The starting design is a 69-residue minibinder that rests its second and third helices, and the acidic loop between them, against a multidrug transporter from Collinsella (the target sequence may be one domain of it).

Target: MRDVAESDWKLFKKMLPQWQERYMEKLIGRYVEMLNGDSEASSRFWALEERINRDKLSSGVLVNDLRRSTMHREIANLLIDSVITLDDLDGFTEDIKSYAQHWTGQ

Starting design: QEIPKSLKALKKKLRELLQSGKFDEAEEVFEAYFEQWVNSDDDDDDEDNDMLKIRYEFKRRLAIGRALQ

Predicted starting complex, target first:
């Protein structure tokens, strides 16, 4: 298991709720756009249900097994799911930033 | 405002407040406890997992409770 600096974990605890709220605002915008579309109302209704069922499992919404020992994995998931970008890691140590670049191909 | 001193006490207090429809009080209690936890240097790995998951579950329960009011 990878150790993390205490400053990185403390910052992560603070930022994760904020990142998830930001991501859910983006999801709401996408749902509004879909619901204003030209397809039949029944099609939009069932598409919304499917989208919510999928999105609620993303790292931007779901919280599962988040600890110091799993923080690196969760940062990778947040990058993969486009919940965060490398710019969101500005306050983290170089250990975290270099780890994150691996998952973005940077 | 009385902040629970343990995770078990927090869960019990939140359940009681939500069941009584005291949603604003439940939110105040949770946010105070969570703020202390975020700033803590002493939590262990298992408690960390519990707190983030509890937040997720509480926010969902709170939203549902308010919507059904």
């Amino acid at each position: 298991m990878r150790d993390v600096a205490e400053s990185d974990w403390k910052l992560f605890k603070k930022m994760l709720p904020q990142w998830q709220e930001r991501y859910m605002e983006k999801l709401i915008g996408r749902y509004v756009e879909m619901l204003n579309g030209d397809s039949e109302a029944s099609s939009r209704f069932w598409a919304l249900e499917e989208r919510i069922n999928r999105d609620k499992l993303s790292s931007g919404v779901l919280v599962n097994d988040l600890r110091r020992s799993t923080m690196h994995r969760e940062i990778a998931n947040l990058l993969i799911d486009s919940v965060i970008t490398l710019d969101d890691l500005d306050g983290f140590t170089e250990d975290i930033k270099s780890y994150a670049q691996h998952w973005t191909g940077q | 405002q009385e902040i629970p001193k343990s995770l078990k006490a927090l869960k019990k207090k939140l359940r009681e407040l939500l069941q009584s429809g005291k949603f604003d009080e439940a939110e105040e209690v949770f946010e105070a406890y969570f703020e202390q936890w975020v700033n803590s240097d002493d939590d262990d790995d298992d408690e960390d997992n519990d707190m983030l998951k509890i937040r997720y579950e509480f926010k969902r329960r709170l939203a549902i409770g308010r919507a059904l009011q």

From binder helix 2, Phe34, Trp37 and Val38 lie against target Pro17, Lys13 and Lys14, respectively. Aspartates in and just after the loop form salt bridges with target Lys10, Lys13 and Arg68. Helix 3 meets target Trp9 and Pro17 and follows the target loop from Val61 to Ser69. All structures and outcomes here are a model's predictions, plausible but untested by experiment.

Problem: Binder Tyr56 sits in helix 3. What does p.Tyr56Ile do?

Solution: The candidate ranks about level with the start. Tyrosine lies against target Val61, Leu62 and Val63, and the smaller isoleucine lets go of Val61. Binder Leu52 and Lys53 settle against target Val63, which may offset the loss. The starting design remains the current lead.

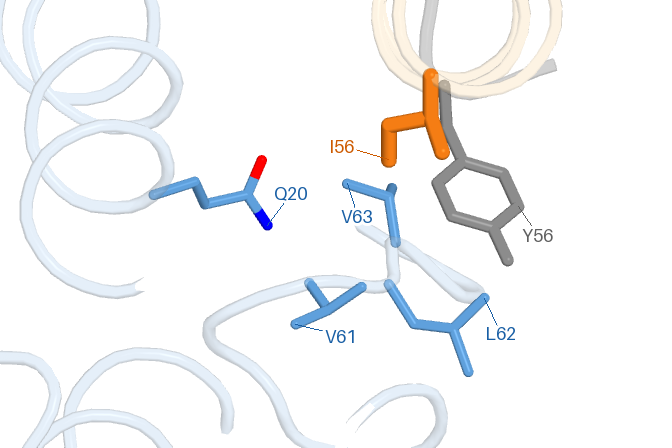
The site of p.Tyr56Ile, with the old side chain gray, the new one orange, and target Gln20, Val61, Leu62 and Val63 blue. Throughout, dashed lines are the polar contacts of just the one model drawn; the description keeps to bonds found in a majority of the models.

Problem: How does p.Leu52Tyr, one turn earlier in helix 3, fare?

Solution: Predicted binding is essentially unchanged, and leucine stays. Where leucine touches target Leu66, tyrosine also reaches Leu16, Leu62 and Val63 and hydrogen-bonds to Gln20. Binder Tyr56 loses target Val63, however, and the cost of enclosing a polar hydroxyl may also cancel some of the gain.

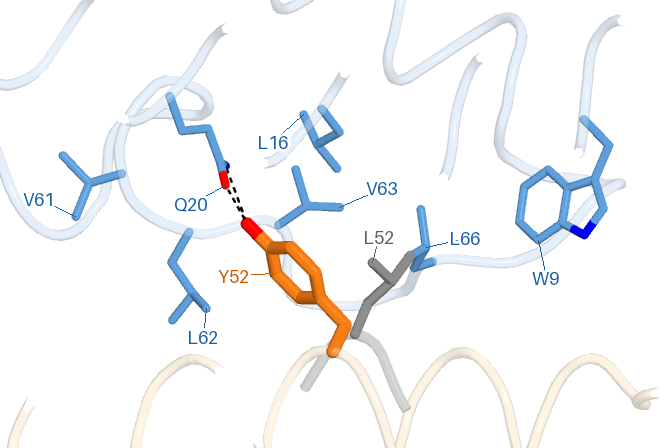
The mutation p.Leu52Tyr among target Trp9, Leu16, Gln20, Leu62, Val63 and Leu66.

Problem: What follows from p.Trp37Gln in helix 2?

Solution: This candidate ranks far lower and is dropped. Tryptophan rests against target Lys13 and hydrogen-bonds to it through the backbone; with glutamine, the binder cannot be placed reliably. Glutamine offers the same backbone, so the broad ring is probably what is missed.

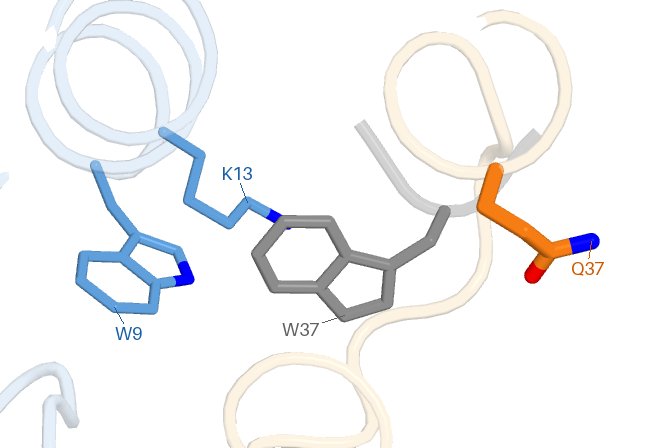
The mutation p.Trp37Gln beside target Trp9 and Lys13.

Problem: In helix 3, p.Lys53Gln removes a positive charge. What is the effect?

Solution: The ranking hardly moves, so the current lead stands. Lysine only grazes target Val63, and glutamine is similarly marginal beside Val63 and Asn64. Neither seems to contribute much in this setting.

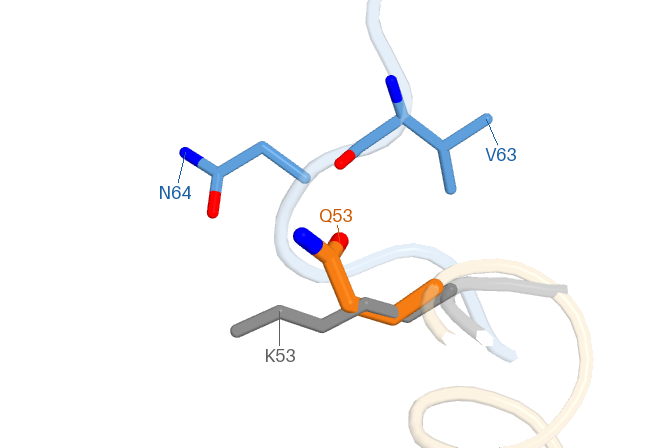
A view of p.Lys53Gln with target Val63 and Asn64.

Problem: What happens when p.Asp46Gly removes a side chain early in helix 3?

Solution: The result is roughly a tie, and glycine is not adopted. Aspartate merely brushes target Arg67, while glycine makes no lasting contact. Other contacts rearrange, with binder Leu52 replacing Arg55 against target Pro17, but gains and losses appear to balance.

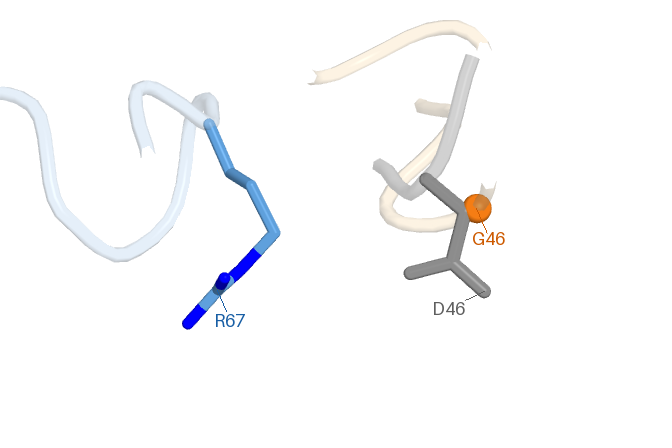
The site of p.Asp46Gly near target Arg67.

Problem: How does the design respond to p.Asn49Asp, which adds a negative charge to helix 3?

Solution: It ranks higher, and this candidate becomes the current lead. Asparagine hydrogen-bonds to the backbone of target Leu66, whereas aspartate has no consistent partner in this model. Binder Val38 gains packing against target Lys13, but the contacts do not clearly explain the improvement. Longer-range attraction to target Arg67 and Arg68 is one possibility.

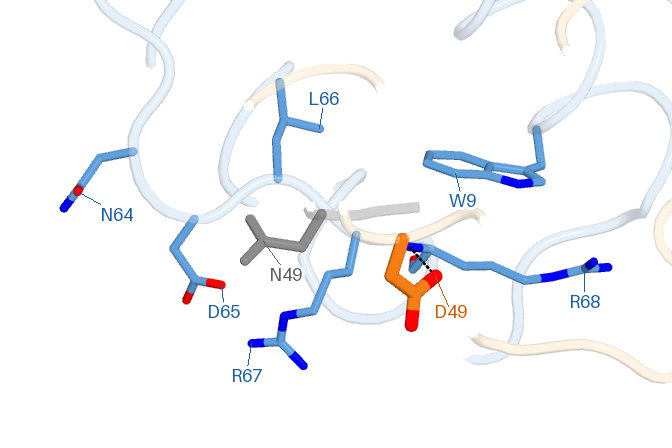
The mutation p.Asn49Asp with target Trp9 and the loop from Asn64 to Arg68.

Problem: At the start of helix 3, p.Asp45Glu lengthens an acid by one carbon. Where does it rank?

Solution: It ranks lower, so aspartate stays. Neither the current lead's Asp45 nor the glutamate holds a stable target contact, leaving the result unexplained by the interface. Aspartate often stabilizes the beginning of a helix, which could matter here.

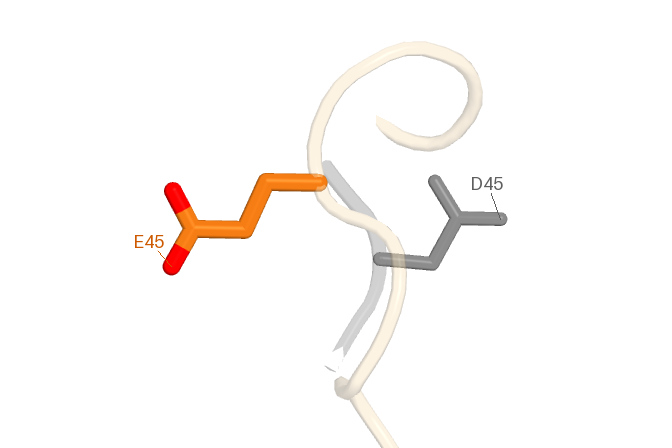
The site of p.Asp45Glu, with no target residue close enough to draw.

Problem: What does a polar amide do in helix 3, through p.Tyr56Gln?

Solution: The mutation is predicted to diminish binding and is set aside. Glutamine keeps target Val63 and hydrogen-bonds to the backbone of Val61, but gives up tyrosine's packing against Val61 and Leu62. Since the tolerated isoleucine retains target Leu62, the new bond alone may be too little compensation for the lost surface.

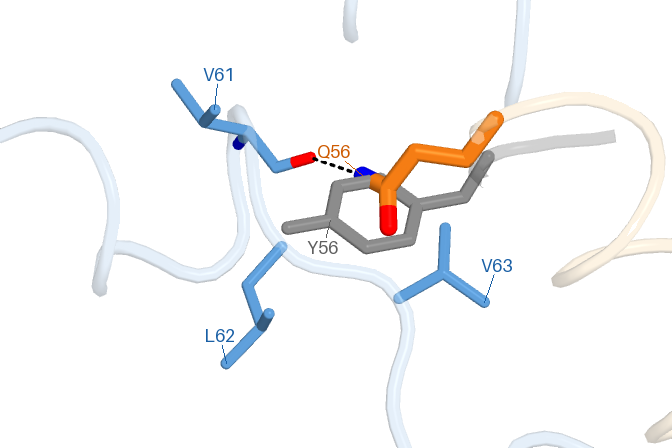
A view of p.Tyr56Gln with target Val61, Leu62 and Val63.

Problem: What is the outcome of placing a ring in helix 2 with p.Val38Tyr?

Solution: The candidate ranks far below the current lead. Valine nestles against target Lys13 and Lys14, whose hydrocarbon stems can suit a small nonpolar group. Tyrosine yields no trustworthy arrangement of the complex, perhaps because it is too bulky.

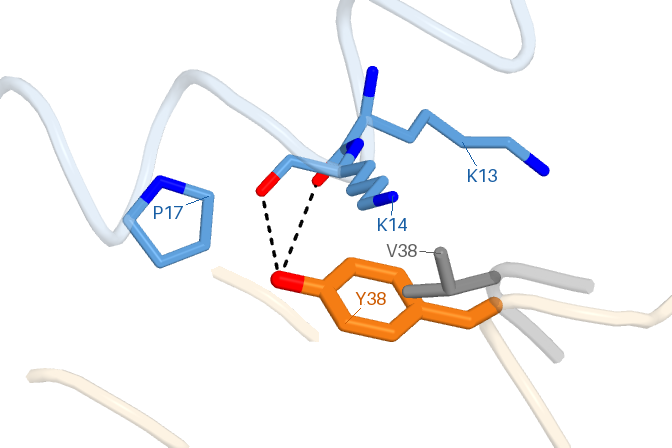
The mutation p.Val38Tyr beside target Lys13, Lys14 and Pro17.

Problem: What about an acid at the same position, p.Val38Glu?

Solution: Predicted binding falls sharply, and valine is retained. Glutamate might seem a natural partner for target Lys13 and Lys14, yet the binder again finds no dependable placement. Together, these substitutions suggest that compact nonpolar packing matters more here than size or opposite charge.

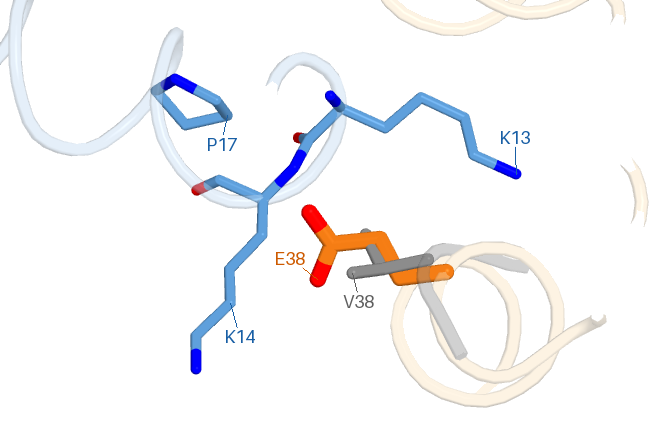
The p.Val38Glu variant laid onto the earlier design's pose, with target Lys13, Lys14 and Pro17.

Problem: In the binder's loop, p.Asp42Lys reverses a charge. How does it fare?

Solution: It ranks lower and is not kept. Aspartate skims target Glu6, but lysine forms no steady pairing with that acid or anything else on the target. Binder Leu52 and Tyr56 lose target Leu16 and Val63, respectively, despite new hydrogen bonds elsewhere. A less acidic loop may be a poorer match for this largely basic surface.

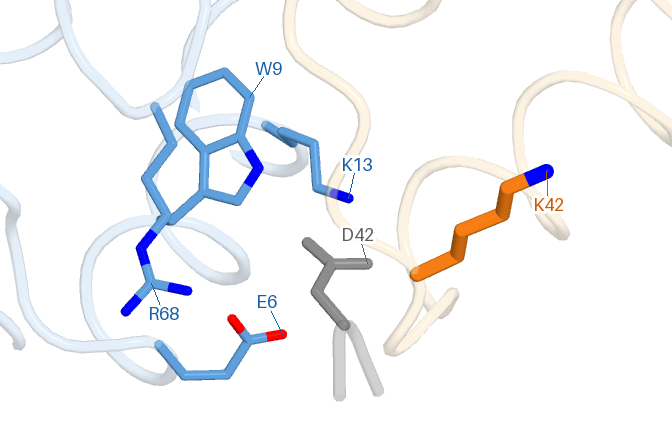
The site of p.Asp42Lys with target Glu6, Trp9, Lys13 and Arg68.

Problem: What comes of p.Lys53Tyr in helix 3?

Solution: The rank is much the same, so lysine remains. Tyrosine turns a glancing approach to target Val63 and Asn64 into packing against Val63, and binder Leu52 picks up target Trp9. Extra contact at this apparent edge of the interface seems to add little.

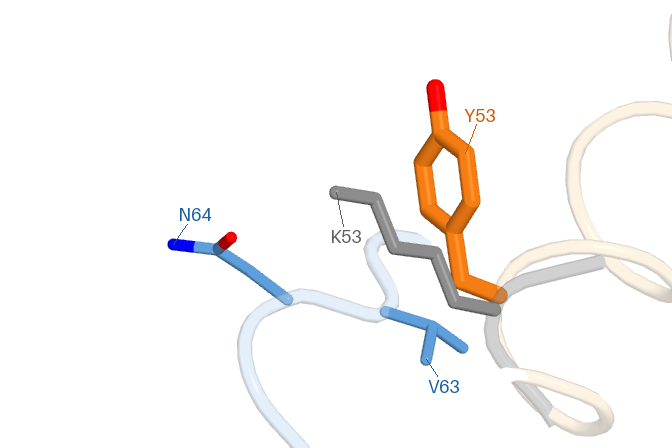
A view of p.Lys53Tyr with target Val63 and Asn64.

Problem: How does a branched hydrophobic residue do in helix 3, with p.Arg55Ile?

Solution: It is expected to diminish binding, and the current lead stands. Arginine lies against target Pro17, a contact that isoleucine does not maintain. The binder shifts, and its Tyr56 comes away from target Val61 and Val63. Isoleucine may simply lack the reach.

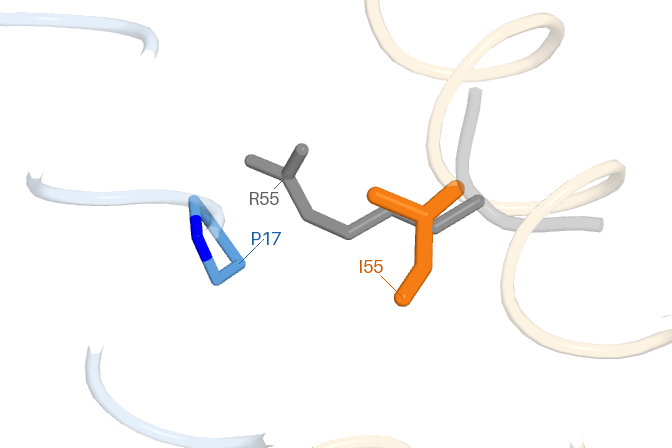
The mutation p.Arg55Ile near target Pro17.

Problem: In helix 2, p.Trp37Tyr exchanges one aromatic residue for another. What results?

Solution: The candidate ranks far lower, and tryptophan stays. In the current lead it touches target Trp9 as well as Lys13, while tyrosine leaves the binder's position uncertain. With glutamine also faring badly, the size and shape of the indole ring look important.

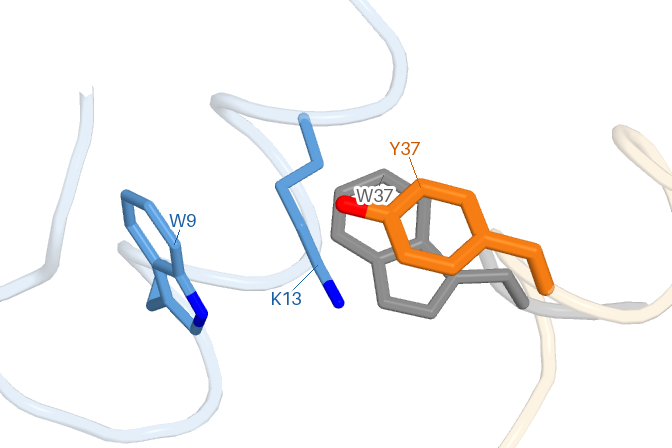
The site of p.Trp37Tyr with target Trp9 and Lys13.

Problem: Where does p.Leu52Phe, in the middle of the helix 3 contact face, rank?

Solution: It ranks higher and is carried forward alongside Asp49. Leucine touches target Leu16, Pro17 and Leu66; phenylalanine gives up Pro17 but adds Trp9, Lys13 and Val63, spanning the target's helix and loop. Binder Asp45 also gains hydrogen bonds to target Arg68 and Ser69. Tyrosine's neutral result suggests that this hydrophobic hollow prefers a ring without a hydroxyl, though that candidate also lacks Asp49.

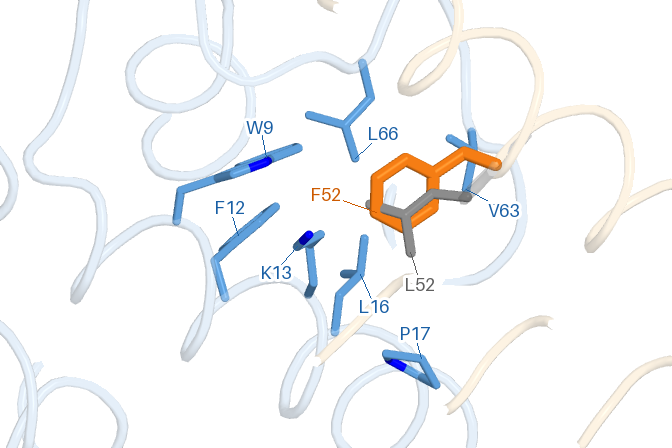
The mutation p.Leu52Phe among target Trp9, Lys13, Leu16, Pro17, Val63 and Leu66.

Problem: What does an uncharged, flexible side chain do in helix 3, with p.Arg55Met?

Solution: It is predicted to boost binding and joins the current lead. Methionine preserves the contact with target Pro17, while binder Tyr56 gains a hydrogen bond to target Gln20. Read alongside isoleucine, this suggests that the position benefits from a long, unbranched side chain and can do without the charge.

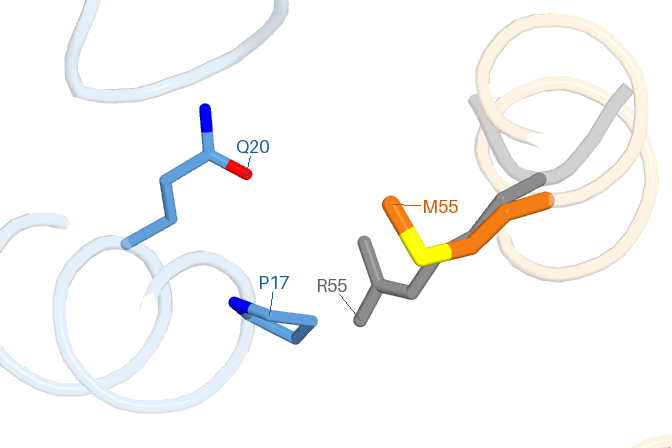
A view of p.Arg55Met with target Pro17 and Gln20.

Problem: In helix 3, p.Asp48Leu swaps an acid for a nonpolar residue of similar shape. What follows?

Solution: The ranking drops steeply, so aspartate is kept. Aspartate hydrogen-bonds to target Trp9 and lies against both Trp9 and Arg67; leucine retains only the packing with Trp9. Binder Asp45 also loses its bond to target Ser69. Despite some new contacts elsewhere, an acceptor for the indole NH of target Trp9 seems hard to replace.

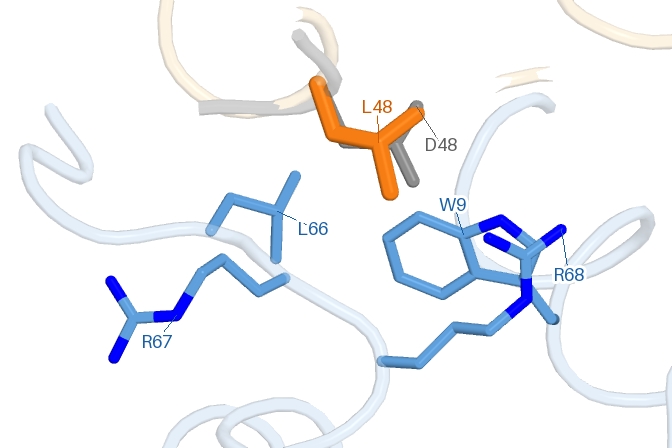
The site of p.Asp48Leu with target Trp9, Leu66, Arg67 and Arg68.

Problem: How does p.Tyr56Arg, which adds a positive charge to helix 3, compare?

Solution: This candidate ranks higher and takes over as the current lead. Arginine keeps tyrosine's hydrogen bond to target Gln20 and its contact with Val63, trading packing against Gln20 and Leu62 for a bond to the Val61 backbone. Glutamine makes that backbone bond too, in an earlier setting, so arginine's advantage may lie in reaching the target's helix and loop at once.

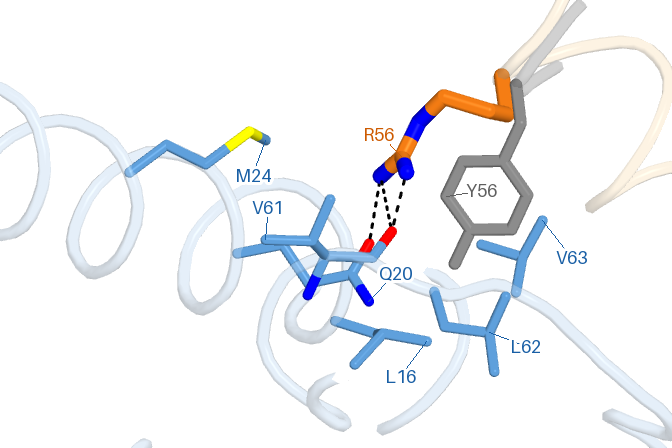
The mutation p.Tyr56Arg among target Leu16, Gln20, Met24, Val61, Leu62 and Val63.

Problem: With its helix 3 neighbors now changed, what does p.Lys53Gln do?

Solution: Here it ranks lower and is not adopted. Lysine only skirts target Val63, Asn64 and Asp65, whereas glutamine hydrogen-bonds to the Val63 backbone. Amid other rearrangements, binder Arg56 loses its bond to target Gln20, and binder Phe52 and Asp49 lose packing against target Lys13 and Arg67. These losses may explain why a previously neutral mutation now carries a cost.

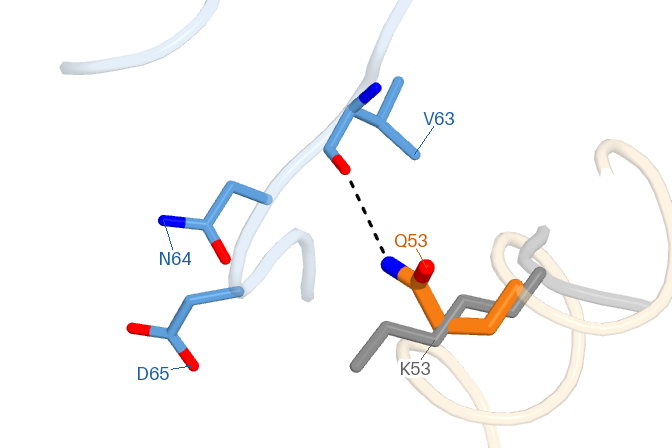
A view of p.Lys53Gln with target Val63, Asn64 and Asp65.

The best design overall carries p.Asn49Asp/p.Leu52Phe/p.Arg55Met/p.Tyr56Arg. It ranks far higher than the start, and its interface is predicted with confidence.

Final design: QEIPKSLKALKKKLRELLQSGKFDEAEEVFEAYFEQWVNSDDDDDDEDDDMFKIMREFKRRLAIGRALQ

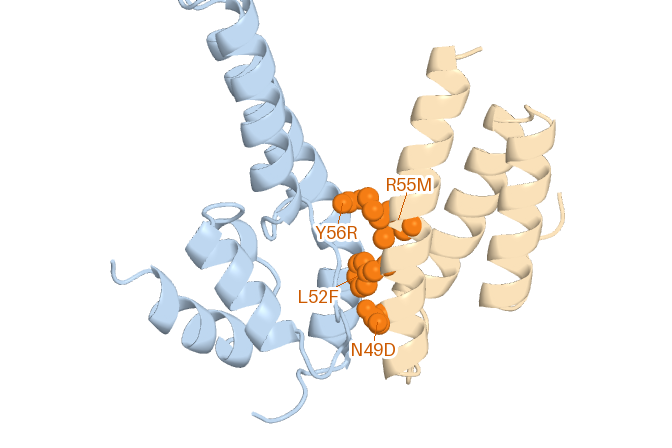
The whole final complex, with the target pale blue, the binder pale orange, and side chains that differ from the start as orange spheres.

The predictions favor a binder that pairs well-fitted nonpolar side chains with an acidic stretch. On helix 2, they favor tryptophan at position 37 and a compact valine at 38, against target Lys13 and Lys14. On helix 3, they favor phenylalanine at 52 among target Trp9, Leu16 and Leu66, methionine at 55 reaching target Pro17, and arginine at 56 linking target Gln20 to the Val61 backbone.

In the final model, binder Asp41 and Asp43 pair with target Lys10 and Lys13, and binder Asp45 and Asp48 hydrogen-bond to target Ser69 and Trp9. Binder Asp49, initially without a steady partner, forms a salt bridge with target Arg67. Aspartate is favored over the alternatives tried at binder positions 42, 45, 48 and 49, while neither replacement improves on lysine at 53.

The changes most disfavored are replacing binder Trp37, putting a bulky or acidic residue at 38, and making 48 nonpolar. The predictions also advise against a positive charge at 42, a longer acid at 45, a short branched side chain at 55, and glutamine at 56 or, in the final setting, at 53.